The surface this binder covers is a mostly helical face of serine acetyltransferase from Bacteroidota, where aromatic and leucine side chains lie among lysines and arginines. The binder is a three-helix miniprotein of 67 residues. Every structure here is computed, and each verdict rests on a predicted score for the interface, with no affinity measured.

The target sequence is: MFLLDESIRADLFRYAGAVSYKLFFKFLFVPGFRFTFFLRKCNKHGKKSFKGVLYRLLYRRYLFKYGIQIYPSTQIGHGFYMAHFGNIVVNPQAKIGSNCNVAQGVTIGQSNRGAKKGSPTIGNCVWIGPNSVVVGNIVIGDNVLIGGGAMVNIDIPSNSIVIGNPCTVIPKMGAIDGYITNKYFAKD

The starting binder is: DLEDLFMLAMSLYTQVASKEEVMKKLEKIMKKYKEAKNDPEKKEELKKYLEKELEEVIKKFFKKYFQ

Predicted structure:
Amino acid sequence: MFLLDESIRADLFRYAGAVSYKLFFKFLFVPGFRFTFFLRKCNKHGKKSFKGVLYRLLYRRYLFKYGIQIYPSTQIGHGFYMAHFGNIVVNPQAKIGSNCNVAQGVTIGQSNRGAKKGSPTIGNCVWIGPNSVVVGNIVIGDNVLIGGGAMVNIDIPSNSIVIGNPCTVIPKMGAIDGYITNKYFAKD
Amino acid sequence: DLEDLFMLAMSLYTQVASKEEVMKKLEKIMKKYKEAKNDPEKKEELKKYLEKELEEVIKKFFKKYFQ
């Protein structure tokens, strides 16, 4: 029928557990999927094109309506999931891998000075809990659970649970079990 | 181009219509796609239909959000 981009199919799968046109238009009423869809469409269409202007109007509407401050230039892998909206801020120079969850109240920010000056690089399958802060030029590995309210300003190894302020890093195989579902695996 | 036209029209329609109305419109359009699958004449009719739908929904969208 028509081709949805892989990123959009992957995002939909995270919400719906399947991909179809009916599910796609059903989930366009779900704030997290809706915002991400328009965000990705801004990347596909130029600012001066008729389609690009309309997608940017919709993107800006939902940026303000949902309180989700993520810019189209931000590198975000497929399968991005936001179960709840509100007070989400992501620095445009941050990098976020595939199959990540971002909850309400999360800040992924830059540090403007010191040894960790810059923005975070976040791996695949990272669950970022409500009201947590991820800041600075740090590397977060794959399969990491960041507990609600955590202050993350250090490198985090893969397969970890991170809690508290200041944060404590607990090695854990299966750290995101039960938290990240419907993972989308692109075969390459 | 037909795919992009469909996606844009329906995306805008979700802004001005209820979930029920959107699903009903989707069902109608999917039927037209099926009928046009191997019929160039029906594909052109579908394109014109979608262009008309897009024009109508753009008017509704701007009326709702920019008045």

Each design makes one or two replacements in the parent, meaning the best binder so far, and is compared with it. The first parent is the starting binder, which the model cannot place on the target with any certainty.

What happens when F6Y and K19F are made together?

The design is inferior by the score. It adds a hydroxyl to the binder's Phe6 in the first helix and trades the charge of Lys19 in the second for an aromatic ring. Neither design nor parent has a reliable placement, so contacts cannot explain the loss, and it cannot be assigned to either replacement alone.

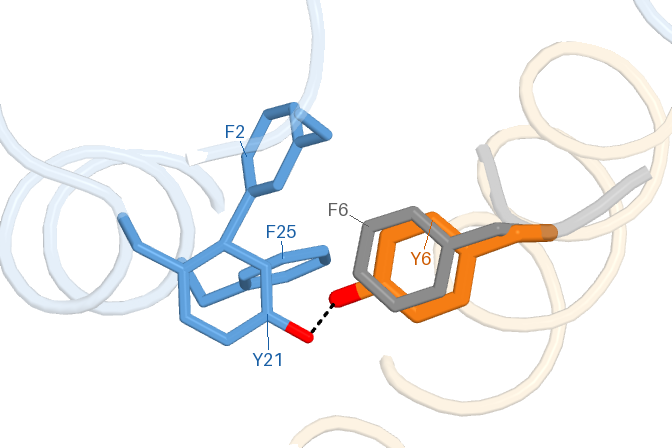
F6Y is shown near the target's Phe2, Tyr21 and Phe25, with the old side chain in gray, the new one in orange and target residues in blue. Dashes in these pictures mark polar contacts in a single prediction; a bond that most other predictions lack is treated as absent in the text.

How does the binder fare with E3L and K19G?

It is about as likely to bind as the parent, by the model. The first helix exchanges an acid for a hydrophobic group, while the second loses a side chain altogether. The binder's position on the target stays uncertain, and neither replacement is kept.

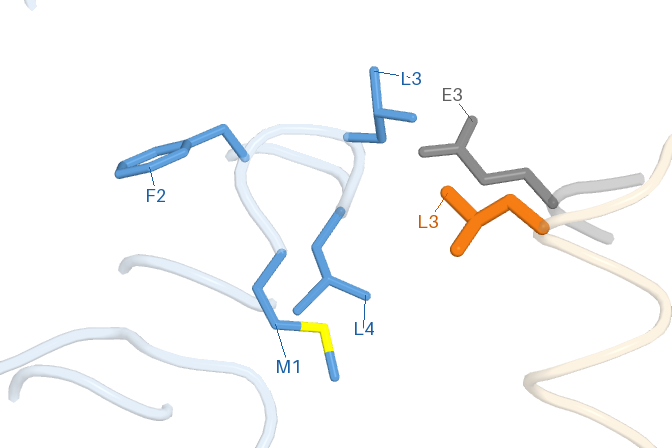
E3L is shown with the target's Met1, Phe2, Leu3 and Leu4.

What does M7Y do?

The score is essentially unchanged. A flexible methionine in the binder's first helix becomes a stiffer, larger tyrosine, but the model still cannot settle on how the two proteins meet. Met7 stays.

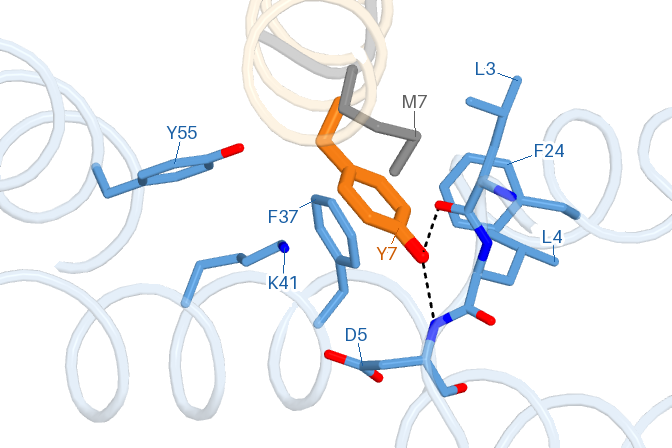
M7Y appears with target residues including Leu4, Phe24, Phe37 and Tyr55.

And V22L, in the second helix?

This design is level with the parent by the score. Its contacts can be read, although the parent's cannot: the binder's Leu22 rests against the target's Phe25 and Phe29. Leucine is a natural partner for aromatic rings, yet the contact brings no predicted advantage, and Val22 is retained.

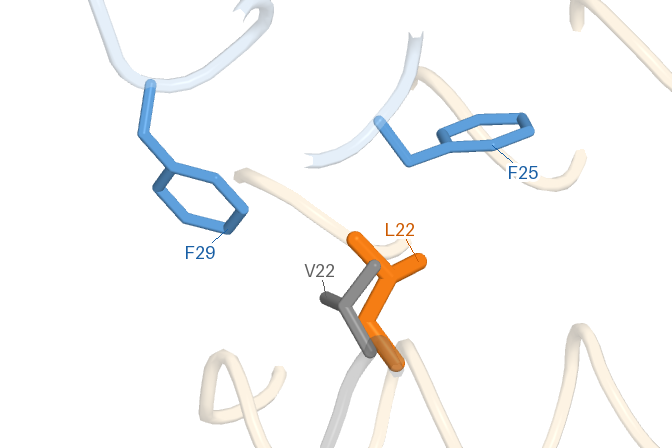
V22L is shown beside the target's Phe25 and Phe29.

What comes of F61I, in the third helix?

The result is neither a better nor a poorer predicted binder. The binder's aromatic Phe61 gives way to a smaller side chain that branches close to the backbone. There is no dependable arrangement to inspect before or after, and the parent stands.

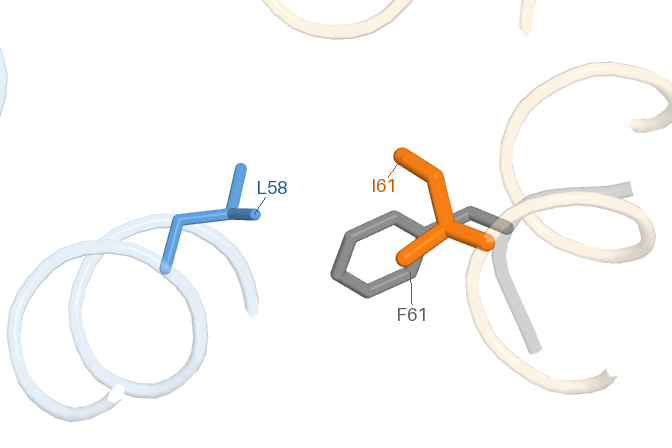
F61I is drawn with the target's Leu58.

How does T14Y compare?

It is less likely to bind, by the model. The binder's small Thr14, in the first helix, becomes a large aromatic residue. The ring may be too bulky for this position, but with both complexes uncertain, that is only a guess from side-chain size.

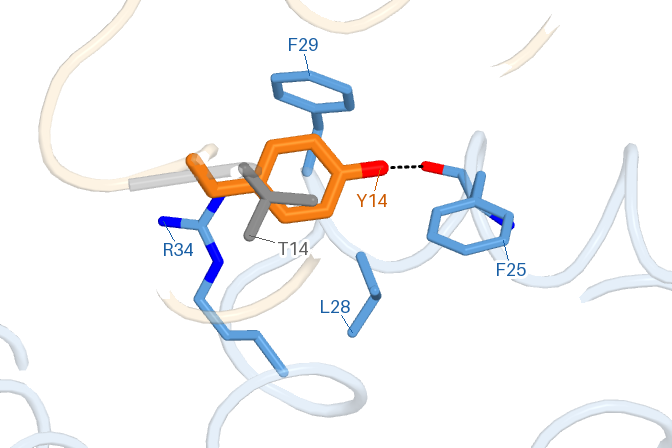
T14Y appears with the target's Phe25, Leu28, Phe29 and Arg34.

What about Q15R combined with Y33F?

The pair makes a poorer predicted binder. One replacement puts a positive charge on the binder's first helix, and the other removes a hydroxyl from the second. No trustworthy contacts are available, and this design alone cannot show which is responsible.

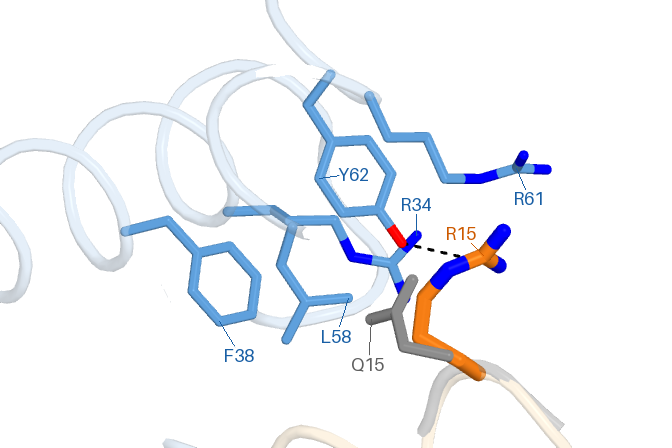
Q15R is shown with the target's Arg34, Phe38, Leu58, Arg61 and Tyr62.

Where do D4E and M30I leave the design?

They leave it about even with the parent by the score. Both are fairly conservative: the binder's position 4 keeps its negative charge on a longer side chain, and position 30 stays hydrophobic. The placement remains unresolved, and neither is carried forward.

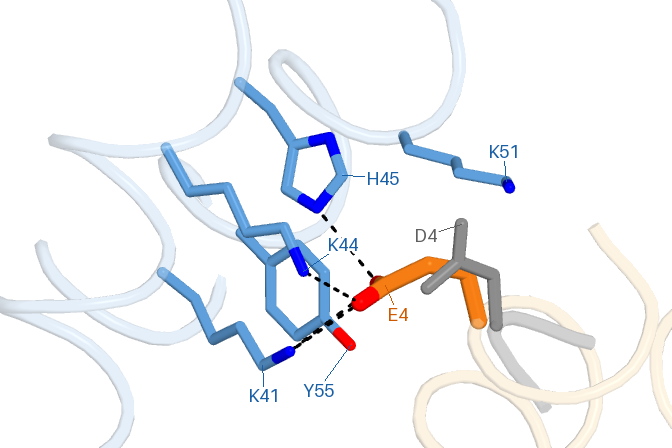
D4E is drawn with the target's Lys41, Lys44, His45, Lys51 and Tyr55.

What does Q15R do on its own?

It is inferior by the score, so this replacement could account for the earlier loss without any help from Y33F. The target face carries several lysines and arginines, and another positive charge on the binder may be repelled. That is an inference from general chemistry, since the complex is again too uncertain to read.

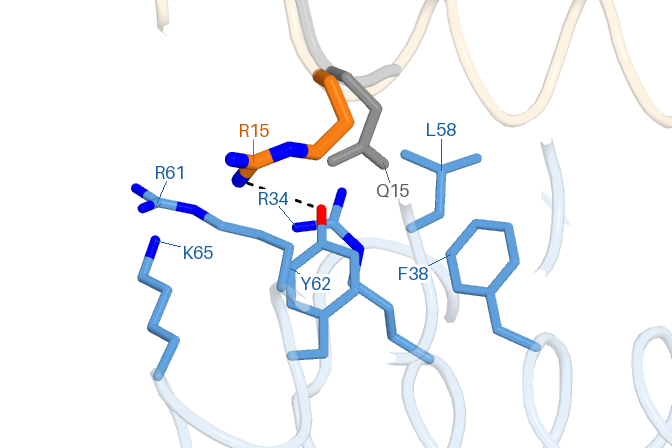
Q15R appears with target residues including Arg34, Arg61, Tyr62 and Lys65.

How does Y33F fare when paired with M30E?

The model finds this design roughly as likely to bind as the parent. The binder's new Glu30 only grazes the target's Tyr21, and its Phe33 has no consistent partner on the target. Both second-helix positions seem peripheral in this design, which may be why the pair matters so little. The parent is unchanged.

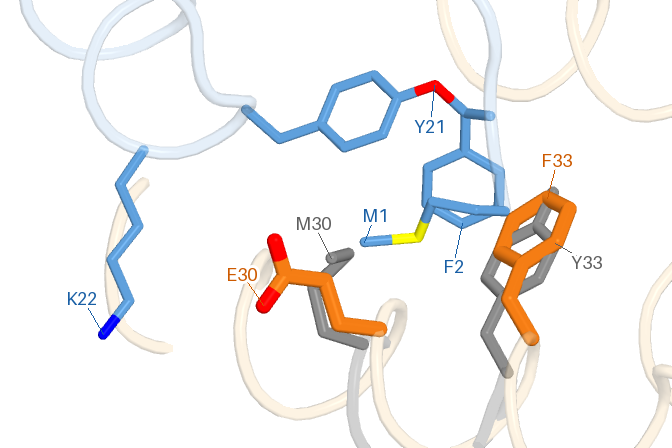
M30E and Y33F are shown with the target's Met1, Phe2, Tyr21 and Lys22.

What is the effect of D4T?

There is no appreciable change by the score. The binder's Thr4 makes only glancing contact with the target's Lys51 and, being neutral, cannot form a salt bridge with it. The parent offers no reliable contacts for comparison, and Asp4 stays.

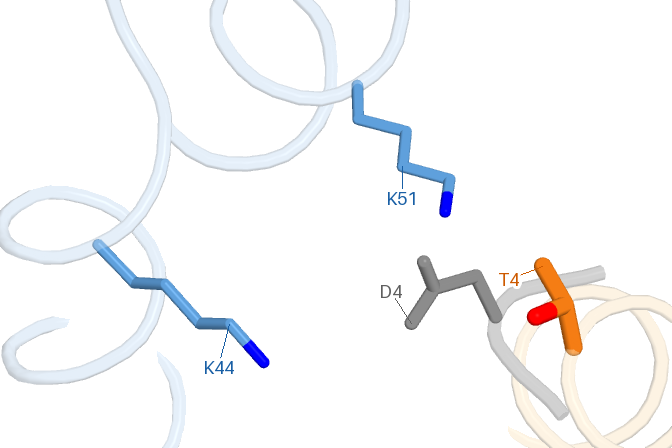
D4T is drawn with the target's Lys44 and Lys51.

What happens with S11Y?

The design is a poorer predicted binder. As at position 14, a small polar residue in the binder's first helix becomes a tyrosine. Crowding by the ring is a plausible cause, though the model gives no firm placement in which to check it.

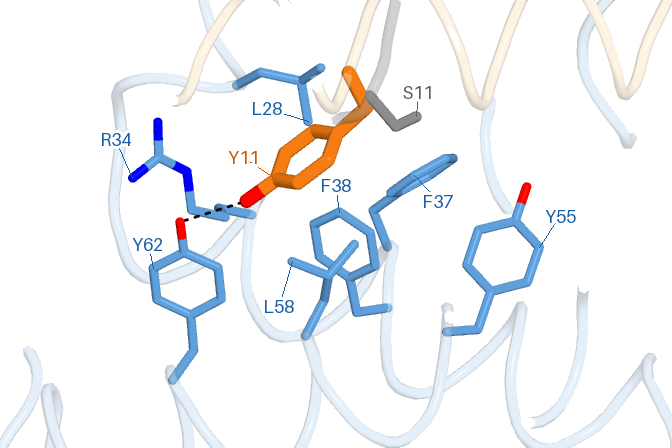
S11Y appears with target residues including Leu28, Phe37, Phe38 and Tyr55.

How does F61L turn out?

It is superior by the score and becomes the new parent. The complex can now be interpreted, yet the binder's Leu61 makes no lasting contact with the target, so its contacts do not explain the gain. The effect may be indirect, perhaps through how the third helix sits against the other two. Isoleucine gives no such gain here, which suggests that side-chain shape matters as well as size.

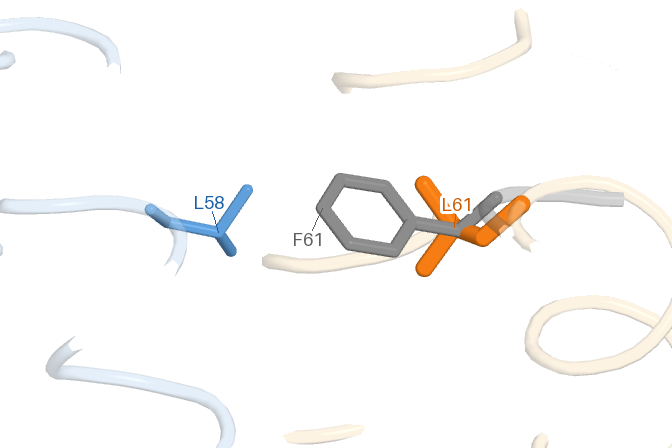
F61L is shown with the target's Leu58.

What does D4E do in this parent, which carries Leu61?

The design is comparable to the parent by the score. The binder's Asp4 forms a salt bridge with the target's Lys51, whereas the longer Glu4 pairs with the target's Lys44. Elsewhere, the binder's Lys64 is no longer close to the like charge of the target's Arg61. Exchanging one lysine partner for another appears to be an even trade, and Asp4 is retained.

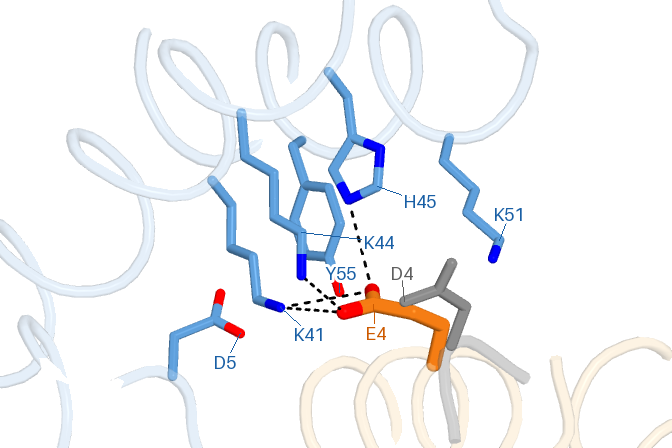
D4E appears with target residues including Lys41, Lys44 and Lys51.

And Q15L?

It is no more or less likely to bind, by the model. The binder's Gln15 lies against the target's Leu58 and Tyr62 and makes a hydrogen bond to that tyrosine. Leu15 gives up the bond, keeps both neighbors and also reaches the target's Arg34 and Phe38. Meanwhile, the binder's Leu12 loses touch with the target's Leu58, and its Met30 and Tyr33 leave the target's Phe2. The gains and losses seem to cancel, and Gln15 stays.

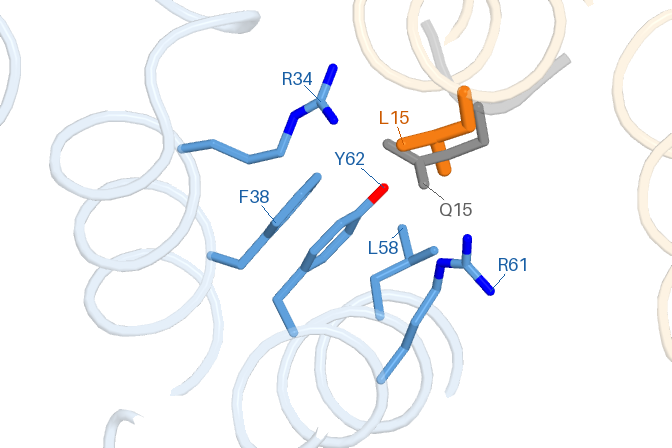
Q15L is drawn with the target's Arg34, Phe38, Leu58, Arg61 and Tyr62.

What does K19Y bring?

It gives an equivalent predicted binder and is not kept. The binder's Lys19 leans on the target's Phe29, and Tyr19 holds that contact while adding the target's Lys26. The binder's Tyr33 also picks up the target's Met1, but its Leu26 parts from the target's Lys22. A ring here seems to rearrange contacts without improving the overall fit.

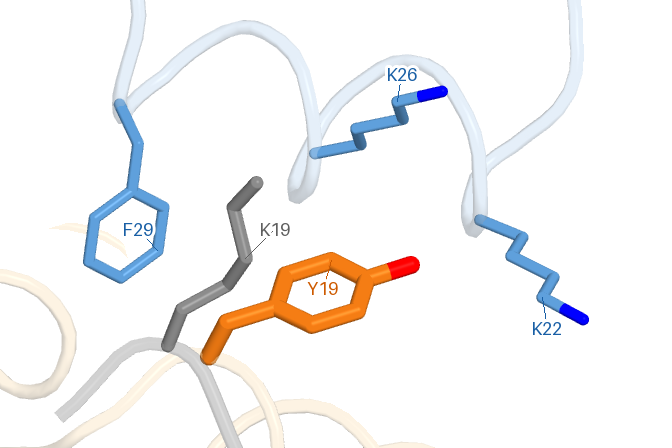
K19Y is shown with the target's Lys22, Lys26 and Phe29.

What happens when S11I and L61Y are combined?

The design is far superior by the score, and both replacements pass into the new parent. The binder's Ser11 touches only the target's Phe37, while Ile11 fits against both Phe37 and Phe38. In the third helix, Tyr61 reaches the target's Leu58, where Leu61 has no regular partner. Some contacts go: the binder's Met7 leaves the target's Leu4, and its Leu8 leaves the target's Lys51 and Tyr55.

Isoleucine plausibly gives the two phenylalanines a hydrophobic surface that serine lacks, without the bulk of the tyrosine tried there in the starting binder. Tyr61 may help fasten the third helix to the target, although a ring alone seems insufficient, since the starting binder has phenylalanine there. Neither replacement is tested alone, so the credit belongs to the pair.

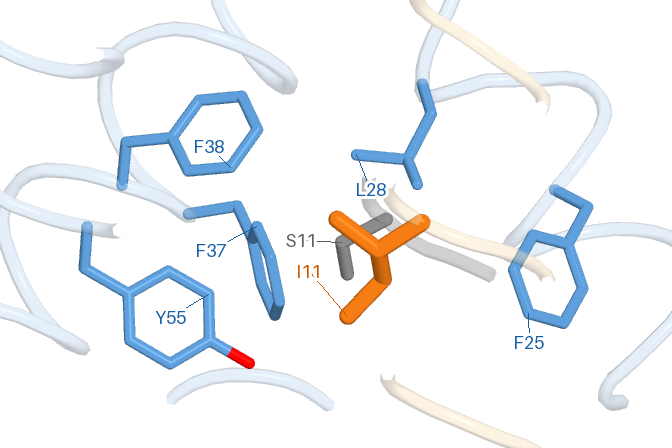
S11I is drawn with the target's Phe25, Leu28, Phe37, Phe38 and Tyr55.

How does K19E compare with this parent?

The two are about equal by the score, and Lys19 stays. The binder's Glu19 lies against the target's Phe29 just as the lysine does. Since reversing the charge matters so little, the contact probably depends on the carbon portion that both side chains share.

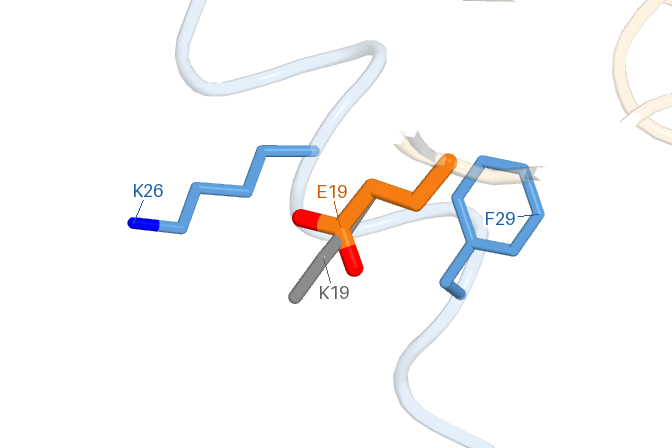
K19E appears with the target's Lys26 and Phe29.

The best design overall is therefore the one carrying S11I and, by way of leucine, F61Y. It is a far better predicted binder than the start, and the model is confident of its interface.

Its sequence is: DLEDLFMLAMILYTQVASKEEVMKKLEKIMKKYKEAKNDPEKKEELKKYLEKELEEVIKKYFKKYFQ

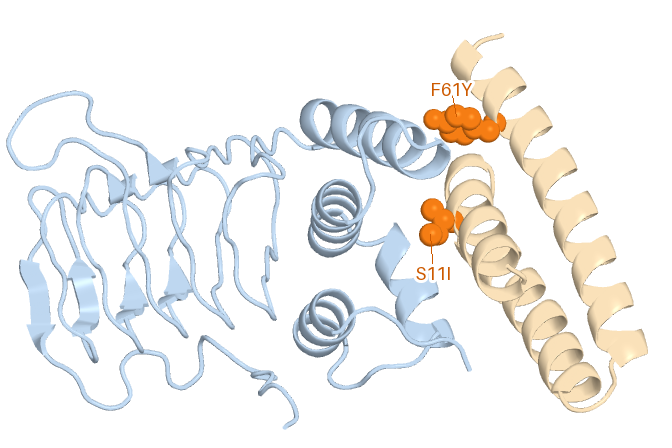
The whole final complex is shown with the target in pale blue, the binder in pale orange and the side chains that differ from the start as orange spheres.

For this target, the predictions favor a broad, mainly hydrophobic interface. On the binder's first helix, Phe6, Met7 and Met10 gather around the target's Phe25, with Phe6 also meeting Tyr21 and Met7 meeting Phe24. The binder's Thr14, Lys19 and Val22 surround the target's Phe29. Its Met23 and Leu26 cover the target's Lys22 and Phe25, while its Leu12, Met30 and Tyr65 meet the target's Leu54, Met1 and Arg61, respectively. Many of these contacts are never probed individually, so their separate importance is unknown.

The clearest predicted preference is for a medium-sized hydrophobic side chain at binder position 11, facing the target's Phe37 and Phe38, together with a tyrosine at position 61 against the target's Leu58. Binder position 15 accepts a neutral glutamine or leucine beside the target's Leu58 and Tyr62. An acid at binder position 4 can pair with a target lysine, though it is not shown to be essential, and position 19 tolerates either charge or a tyrosine. Judging from the starting binder, the predictions argue against tyrosine at positions 11 and 14, arginine at position 15, and the combination of F6Y with K19F.